# Nanobody variants against a bacterial 2-dehydro-3-deoxy-phosphogluconate aldolase

The starting design is a 116-residue nanobody that sits against a bacterial 2-dehydro-3-deoxy-phosphogluconate aldolase, mainly through its CDR2 and CDR3 regions. Nothing here is measured: structures and binding effects alike are computational predictions.

Target sequence: MGKVRVVPVLTIEDAESAPNLVSALVAGGLRVVEVTLRTPAALQAIQRAANEVADAVVGAGSVTSSSAVGIAIDAGAQFIVSPGLDEGVITACLDRGVAVIPGIATASELLHAIALGVDVVKLFPAEVVGGPAMISALSAVWPDVRFMPTGGISATNARNYFTLPQVLAVGGSWMVSSSAVGTGDWASITASAVTALELTRELP

Starting design: QLQLVESGGGLVQAGGSLRLSCTASGSTYQMGWFRQGPGKEREFVAVIQKYAGGTYYVDSVKGRFTISRDNAKNTLYLQMNSLKSEDTAVYYCAATDTFFRLYDYWGKGTRVTVSS

Folding the sequences together gives this model.
């Protein structure tokens, strides 16, 4: 994975701000973003970011049904993230040739993801379910699986994940201040993205 | 920049078998097979994941087709058994070089014709 190590997870209330927010993250080196489907603005935000920020790779998060997969892809989402393991979501993505990262929290869920043909998963909520220790334990059994841990990750604990060779990237929102978004302080978002990327630099 | 070249298509009788190959010019992440029958939209056939080799198939080919890859040769295969007339199509190899993208790279296709 060309060194995409940090994926901002964005909850966007105003679709008008989406291109500026995503551009600011890209300017700070974080070109892959996940926009959650939790707000009424989400689909328009995905469409605006995907159309207007050429260097960005824009995915949809919080995708929980096969119909939501279709809607998100049609809006411009380039990958799909779900908070849990749902066969309908996975098969809808695979049928469309679109990357999917299902959430798992247990060994049984990982087994099911593998059986459905998926070998990159989201550990979610990462800090609640054991974080790096959980990834180490699962990786000992399944060394070929890769993880994108998300949930409770911040500047203070992100490095613990980057030491693990099976961690592809971490998902988080610590670099996206809601007050900075609300006031249009894009320079501060870019600075926070630079700082987040630097957490990946000091390890092996 | 990544180039994909398919081979192995041809004419075969119903019930017969063919093996398709696709050689990539460099490293890939996901690789898959798609097909387009006469007058139809391109449709998904099978995909294989990079790390654990997880596979997924469209229902109409399950049990008859097997996708595999040889990472040392950068080559993707599709073993097609028990072929039916509805399998007649141009078969395309597709790939991406990163996990986070749609299939960006496509071969020119190889024609499979299944005669009854």
């Amino acid at each position: 994975m060309g060194k995409v190590r940090v994926v901002p997870v964005l909850t966007i209330e105003d679709a008008e701000s989406a291109p500026n927010l995503v551009s600011a993250l890209v300017a700070g080196g974080l070109r892959v973003v996940e926009v959650t489907l939790r707000t009424p603005a989400a689909l328009q935000a995905i469409q605006r970011a995907a159309n207007e920020v050429a260097d960005a790779v824009v995915g949809a998060g919080s995708v929980t049904s096969s119909s939501a997969v279709g809607i998100a892809i049609d809006a411009g989402a380039q990958f799909i993230v779900s908070p849990g393991l749902d066969e309908g979501v996975i098969t809808a993505c695979l049928d469309r040739g679109v990357a999917v990262i299902p959430g798992i929290a247990t060994a049984s869920e990982l087994l099911h993801a593998i059986a459905l043909g998926v070998d990159v998963v989201k550990l979610f909520p990462a800090e609640v379910v054991g974080g790096p220790a959980m990834i180490s334990a699962l990786s000992a059994v399944w060394p070929d699986v890769r993880f994108m841990p998300t949930g409770g990750i911040s500047a203070t604990n992100a490095r613990n994940y980057f030491t693990l060779p099976q961690v592809l990237a971490v998902g988080g929102s610590w670099m996206v201040s809601s007050s900075a978004v609300g006031t249009g302080d894009w320079a501060s978002i870019t600075a926070s993205a630079v700082t987040a990327l630097e957490l990946t630099r000091e390890l092996p | 920049q990544l180039q994909l070249v398919e081979s192995g298509g041809g004419l075969v009788q119903a019930g017969g078998s063919l093996r398709l190959s696709c050689t990539a010019s460099g490293s890939t992440y996901q690789m898959g097979w798609f097909r387009q029958g006469p007058g139809k939209e391109r449709e998904f056939v099978a995909v294989i994941q990079k790390y654990a080799g997880g596979t997924y198939y469209v229902d109409s080919v399950k049990g008859r087709f097997t996708i595999s890859r040889d990472n040392a040769k950068n080559t993707l295969y599709l073993q097609m058994n028990s072929l039916k007339s509805e399998d007649t199509a141009v078969y395309y190899c597709a790939a991406t070089d990163t996990f986070f993208r749609l299939y960006d790279y496509w071969g020119k296709g190889t024609r499979v014709t299944v005669s009854s």

Numbering runs sequentially along each chain and follows no antibody scheme. In the binder's CDR3, Phe99 and Phe100 cover a hydrophobic patch that includes the target's strand residues Val32, Phe79 and Ile101. Around CDR2, binder Gln49, Tyr51 and Ala52 hydrogen-bond to the target loop carrying Gly117 and Asp119. Binder Phe44 and Tyr56 lean against a target helix at Asp95. Each mutant is built on the best design so far, the working design, and compared with it.

1. The predicted effect of Phe100Leu on affinity is detrimental. The phenylalanine lies among target Val4, Val7, Val32, Phe79 and Ile101. The mutant cannot be placed reliably on the target, so its contacts are unknown, but leucine probably covers too little of this broad, greasy surface.

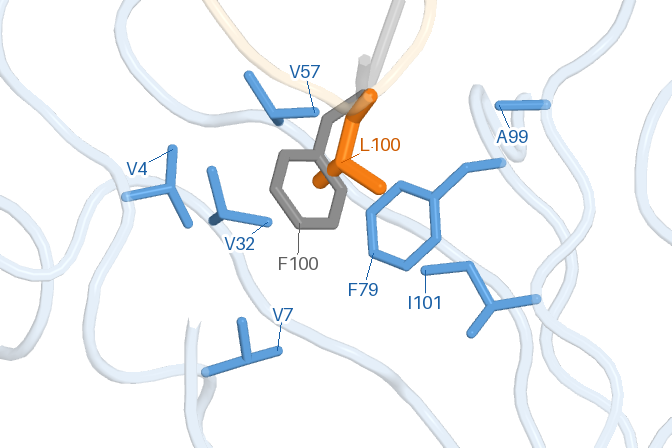
Phe100Leu near target Val4, Val32, Phe79 and Ile101, with the old side chain in gray, the new one in orange and target residues in blue. In every panel, a dashed line is a polar contact in that particular model; some don't hold up in repeat predictions, and the text doesn't count them.

2. The mutant with Tyr51Trp and Gly53Arg is expected to bind more weakly than the working design. Binder Tyr51 bonds to target Asp119 through its backbone and rests against Asp119, Val120 and Arg146, while binder Gly53 only grazes Asp119. No dependable arrangement emerges for the mutant. The added bulk may crowd the loop, though either edit could be responsible.

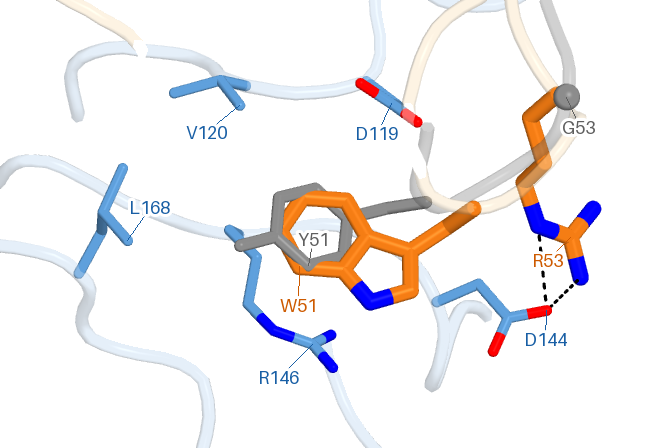
Tyr51Trp and Gly53Arg with target Asp119, Val120, Asp144, Arg146 and Leu168.

3. Carrying Gln49Thr and Phe99Met, the nanobody is predicted to be a weaker binder. Its Gln49 hydrogen-bonds to the backbone of target Gly117, and its Phe99 covers target Ala99, Ile101 and Val120. The mutant's placement is uncertain. Threonine may be too short for that bond and methionine a poor substitute for a flat ring, but the effects cannot be separated.

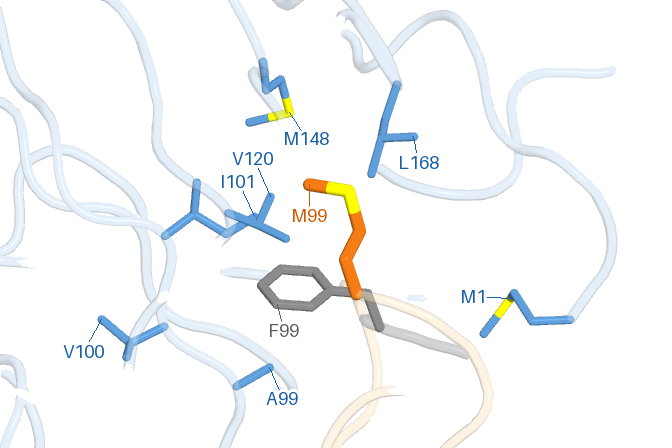
Phe99Met among target Ala99, Ile101, Val120, Met148 and Leu168.

4. Were the binder to take on Leu102Arg, the computed result would be an improvement in binding. Leucine simply touches target Val98. Arginine keeps that contact, lies along target Gln78 and hydrogen-bonds to the backbones of Ile73 and Ala77. The likely advantage is that its long stem preserves the packing while its guanidinium reaches carbonyls where a helix gives way to a loop. The edit is carried forward.

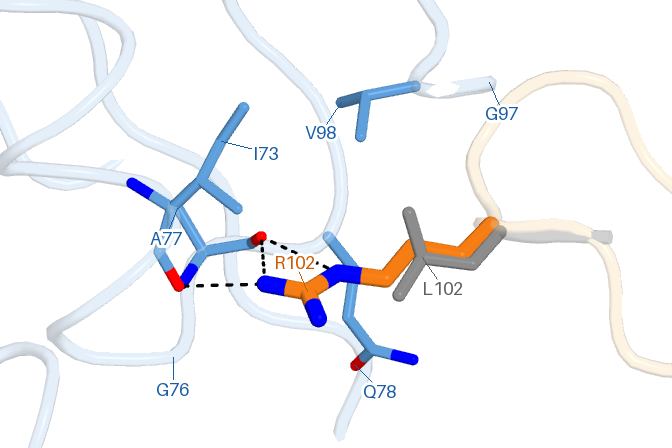
Leu102Arg beside target Ile73, Ala77, Gln78 and Val98.

5. The modelled effect of Arg101Pro on affinity is strongly detrimental. Binder Arg101 rests on target Val57, close to the like charge of target Arg31. Removing that charge might sound helpful, yet the mutant has no well-defined position on the target. Proline restricts the backbone and removes an amide hydrogen, but losing the arginine side chain may itself be the problem.

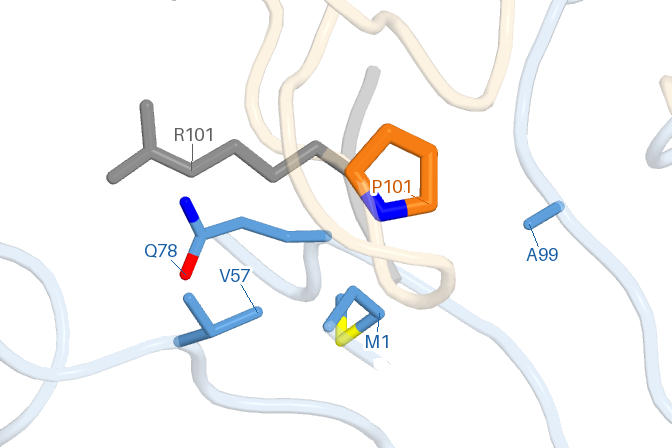
Arg101Pro with target Met1, Val57, Gln78 and Ala99.

6. The Ala52Gly mutant is expected to bind about as well as the working design. Alanine makes a backbone hydrogen bond to target Asp119 and contacts both Asp119 and Asp144. Glycine only brushes them, while binder Phe44 picks up target Leu94, which may offset the loss. The working design keeps alanine.

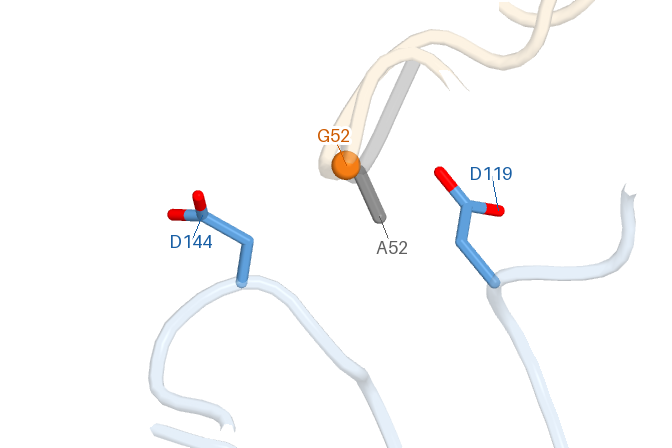
Ala52Gly next to target Asp119 and Asp144.

7. With Gln49His, the nanobody is predicted to be a weaker binder. Histidine keeps the hydrogen bond to the backbone of target Gly117 and the contact with Asp119, and adds some packing against Gly117. The contacts do not explain the loss, and glutamine stays.

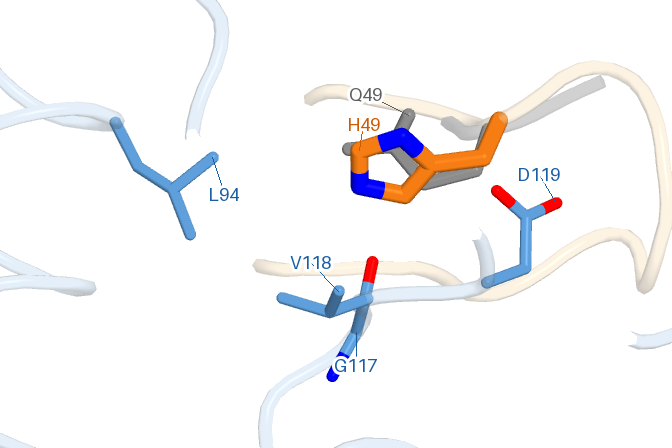
Gln49His beside target Leu94, Gly117, Val118 and Asp119.

8. Introducing Arg101Trp would bring a large loss of predicted binding. The arginine sits against target Val57 near Arg31, and no trustworthy complex is obtained with tryptophan. Despite the hydrophobic surface nearby, a large rigid ring may be unable to replace a flexible, charged side chain without disturbing CDR3.

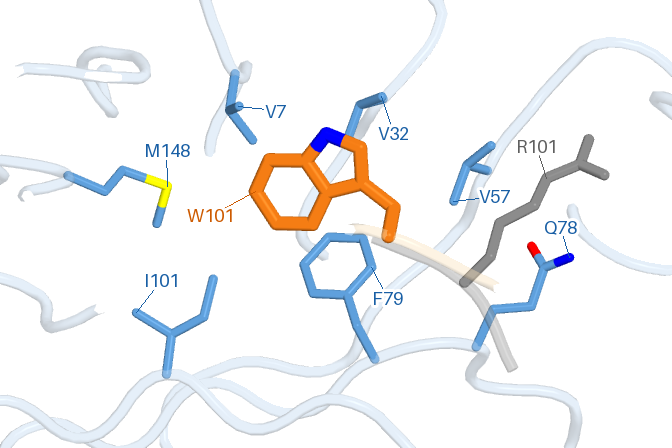
Arg101Trp with target Val32, Val57, Gln78, Phe79 and Ile101.

9. The computed effect of Gly54Lys with Phe100Leu on affinity is severely detrimental. Binder Gly54 just skims target Gly117, and binder Phe100 fills the hydrophobic patch, here reaching target Met148 as well. The new contacts cannot be assigned with confidence. Phe100Leu alone costs less, which hints that lysine adds to the damage, although that comparison is made on an earlier working design.

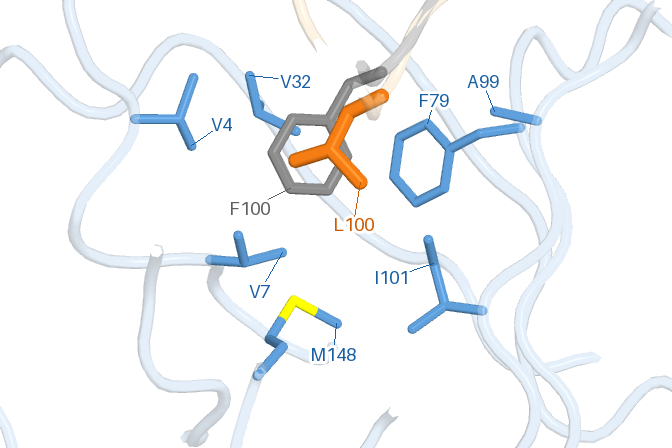
Phe100Leu among target Val4, Val7, Val32, Phe79, Ile101 and Met148.

10. The Gln30Val mutant is predicted to bind far more weakly than the working design. Binder Gln30 has only a glancing contact with target Ala99, too little to account for this, and the mutant's orientation is unresolved. Perhaps glutamine supports the neighbouring binder loops in a way that a short, branched valine cannot.

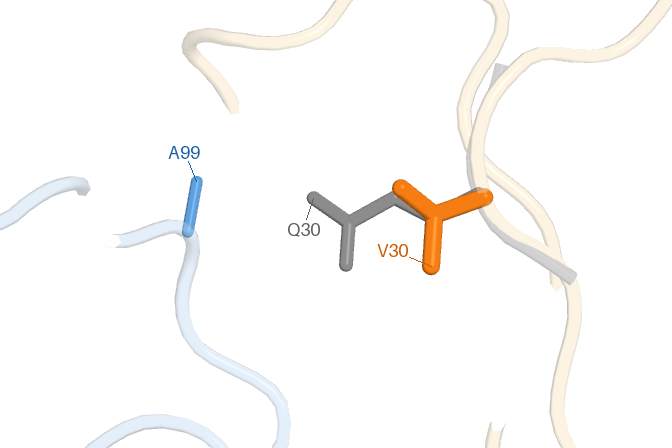
Gln30Val near target Ala99.

11. Carrying Gly54Ser, the nanobody is expected to be a much stronger binder. Where glycine hardly reaches target Gly117, serine settles against Gly117 and Val118 and hydrogen-bonds to the Val118 backbone. Binder Gln49 also gains contact with target Val118, and binder Phe44 with target Leu94. A small hydroxyl side chain seems to fill the gap and seat this side of the nanobody more closely. The edit joins Leu102Arg in the working design.

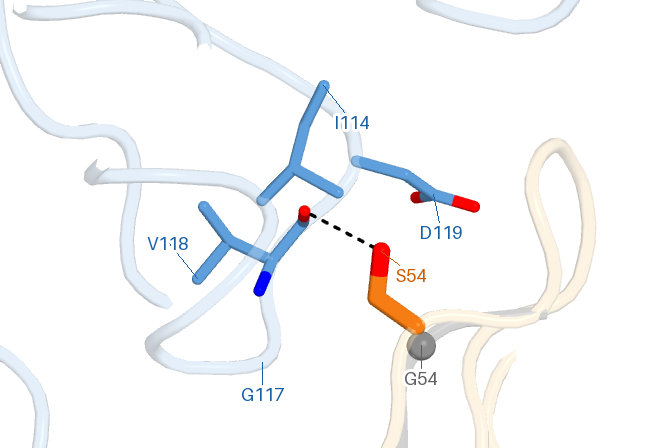
Gly54Ser beside target Ile114, Gly117, Val118 and Asp119.

12. Were the binder to take on Arg101Phe, modelled binding would fall sharply. Arginine again lies against target Val57, whereas the mutant finds no convincing fit. With proline, tryptophan and phenylalanine all faring badly, the simplest inference is that arginine contributes something, perhaps to loop shape, that its modest target contacts do not reveal.

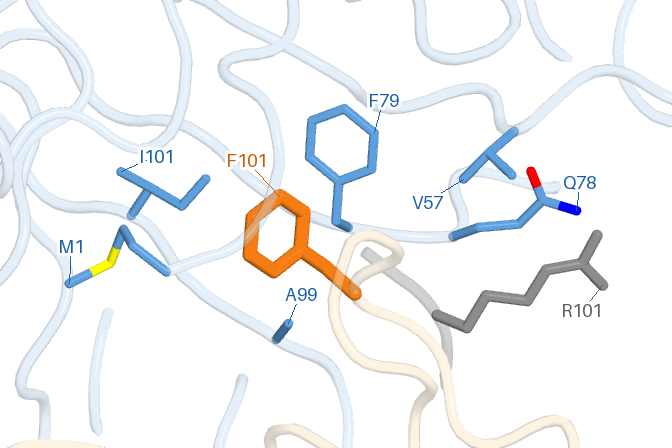
Arg101Phe with target Val57, Gln78, Phe79 and Ala99.

13. The expected effect of Ala52Lys with Ser54Ile on affinity is heavily detrimental. Binder Ala52 bonds to target Asp119 and touches Asp144, and binder Ser54 bonds to the backbone of target Val118. How the mutant would sit is unclear. Lysine could in principle suit the aspartates but may lack room, and isoleucine trades a hydroxyl for branched bulk. Neither edit is tested alone.

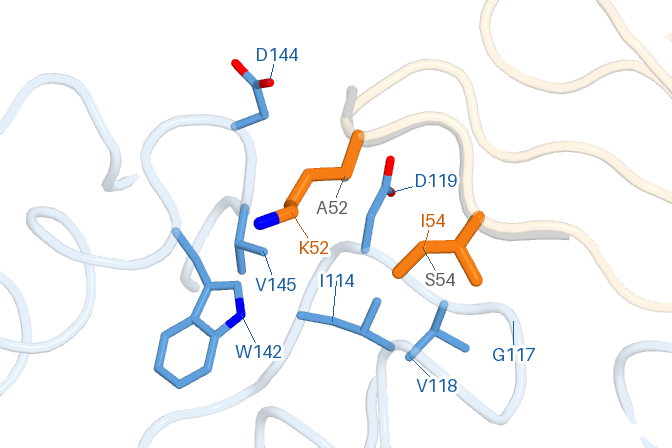
Ala52Lys and Ser54Ile, laid onto the earlier design's pose, with target Gly117, Val118, Asp119 and Asp144.

14. The mutant with Ser54Asn and Tyr56Leu is predicted to bind much more weakly than the working design. Binder Ser54 holds the target loop at Val118, while binder Tyr56 lies along target Thr91, Leu94 and Asp95 and hydrogen-bonds to Asp95. The mutant model is too uncertain to read contacts from. Leucine cannot make a side-chain hydrogen bond and asparagine may be too large for the serine's niche, so either could contribute.

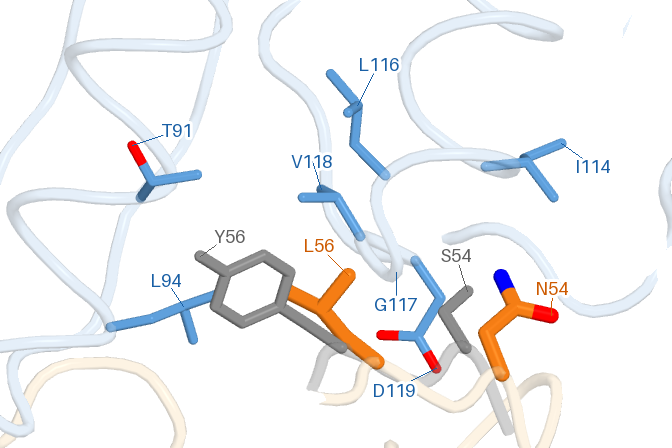
Ser54Asn and Tyr56Leu with target Thr91, Leu94, Gly117 and Val118.

15. With Phe100Tyr and Tyr103Ile, the nanobody is computed to be a far stronger binder. Its Tyr100 keeps target Val4, Val32 and Phe79, gives up Val7, Ile101 and Met148, and gains Val57 and a hydrogen bond to Arg31. Binder Ile103 retains the tyrosine's packing and backbone-to-backbone bond with target Gly97. Elsewhere, binder Tyr29 meets target Val120, binder Phe99 exchanges target Ala99 for Leu168, and binder Arg102 adds a main-chain bond with target Gln78. The new hydroxyl at the patch's polar rim is an attractive explanation, but the credit belongs to the pair. Both edits are kept.

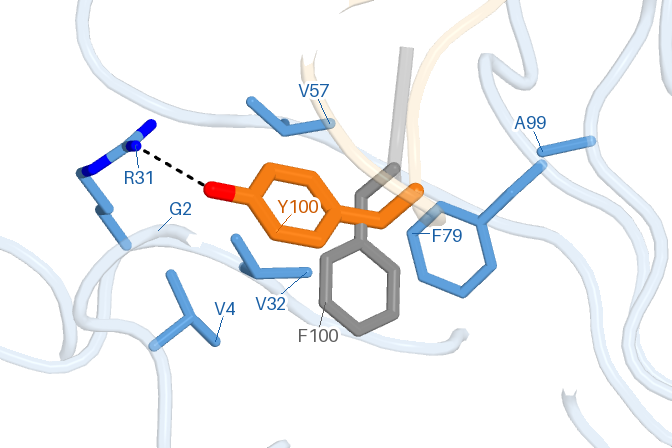
Phe100Tyr among target Val4, Arg31, Val32, Val57 and Phe79.

16. Taking on Tyr51Arg and Arg101Gly would cause a large loss of predicted binding. Binder Arg51 keeps the backbone bond to target Asp119 and touches Asp144, but loses the tyrosine's packing against Asp119, Val120 and Leu168 and puts a positive charge beside target Arg146. Binder Gly101 escapes target Arg31 and makes main-chain bonds with Gln78 and Ala99, but leaves Val57. Binder Tyr56 gains target Leu116 and loses its bond to Asp95. Lost packing and the new repulsion plausibly outweigh the gains, and neither edit is kept.

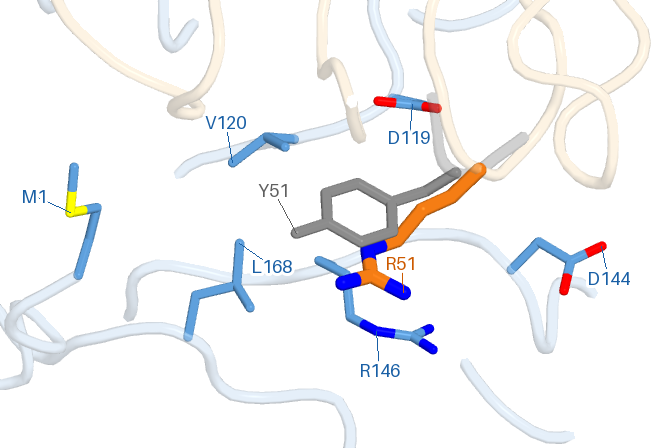
Tyr51Arg with target Asp119, Val120, Asp144, Arg146 and Leu168.

The best design of the series carries Gly54Ser, Phe100Tyr, Leu102Arg and Tyr103Ile. It is predicted to bind far better than the starting design, and its interface is modelled with confidence.

Final design: QLQLVESGGGLVQAGGSLRLSCTASGSTYQMGWFRQGPGKEREFVAVIQKYAGSTYYVDSVKGRFTISRDNAKNTLYLQMNSLKSEDTAVYYCAATDTFYRRIDYWGKGTRVTVSS

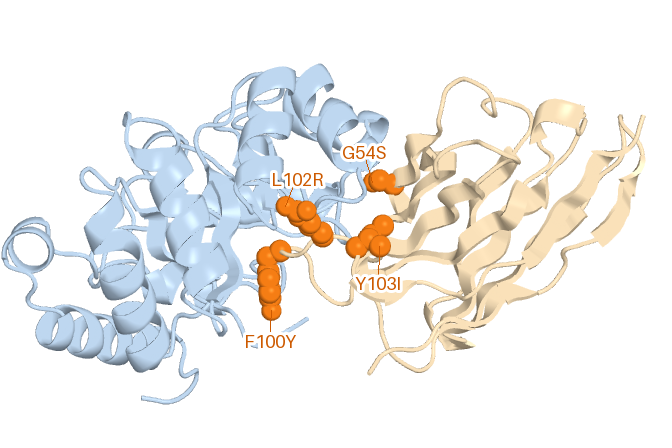
The whole final complex, with the target in pale blue, the binder in pale orange and the side chains that differ from the start as orange spheres.

For this target, the predictions favor aromatic cover of the hydrophobic patch, surrounded by hydrogen bonds to exposed target backbone. In the binder's CDR3, that means Phe99 and an aromatic ring at 100, best as Tyr100 reaching target Arg31 in combination with Ile103, whose backbone pairs with target Gly97. Arginine is preferred at binder position 102, where it reaches the backbone of target Ile73 and Ala77, and also at 101, despite the nearby like charge.

Around CDR2, they favor binder Gln49 and a small, polar Ser54 against the backbone of target Gly117 and Val118. Binder Tyr51 lies over target Val120, binder Tyr56 bonds to target Asp95, and either alanine or glycine serves at binder position 52. The predictions argue against leucine at binder position 100, proline or aromatic rings at 101, histidine at 49 and valine at 30. Bulky side chains at 52 to 54 and a positive charge next to target Arg146 also look unfavorable, though that evidence comes only from paired edits.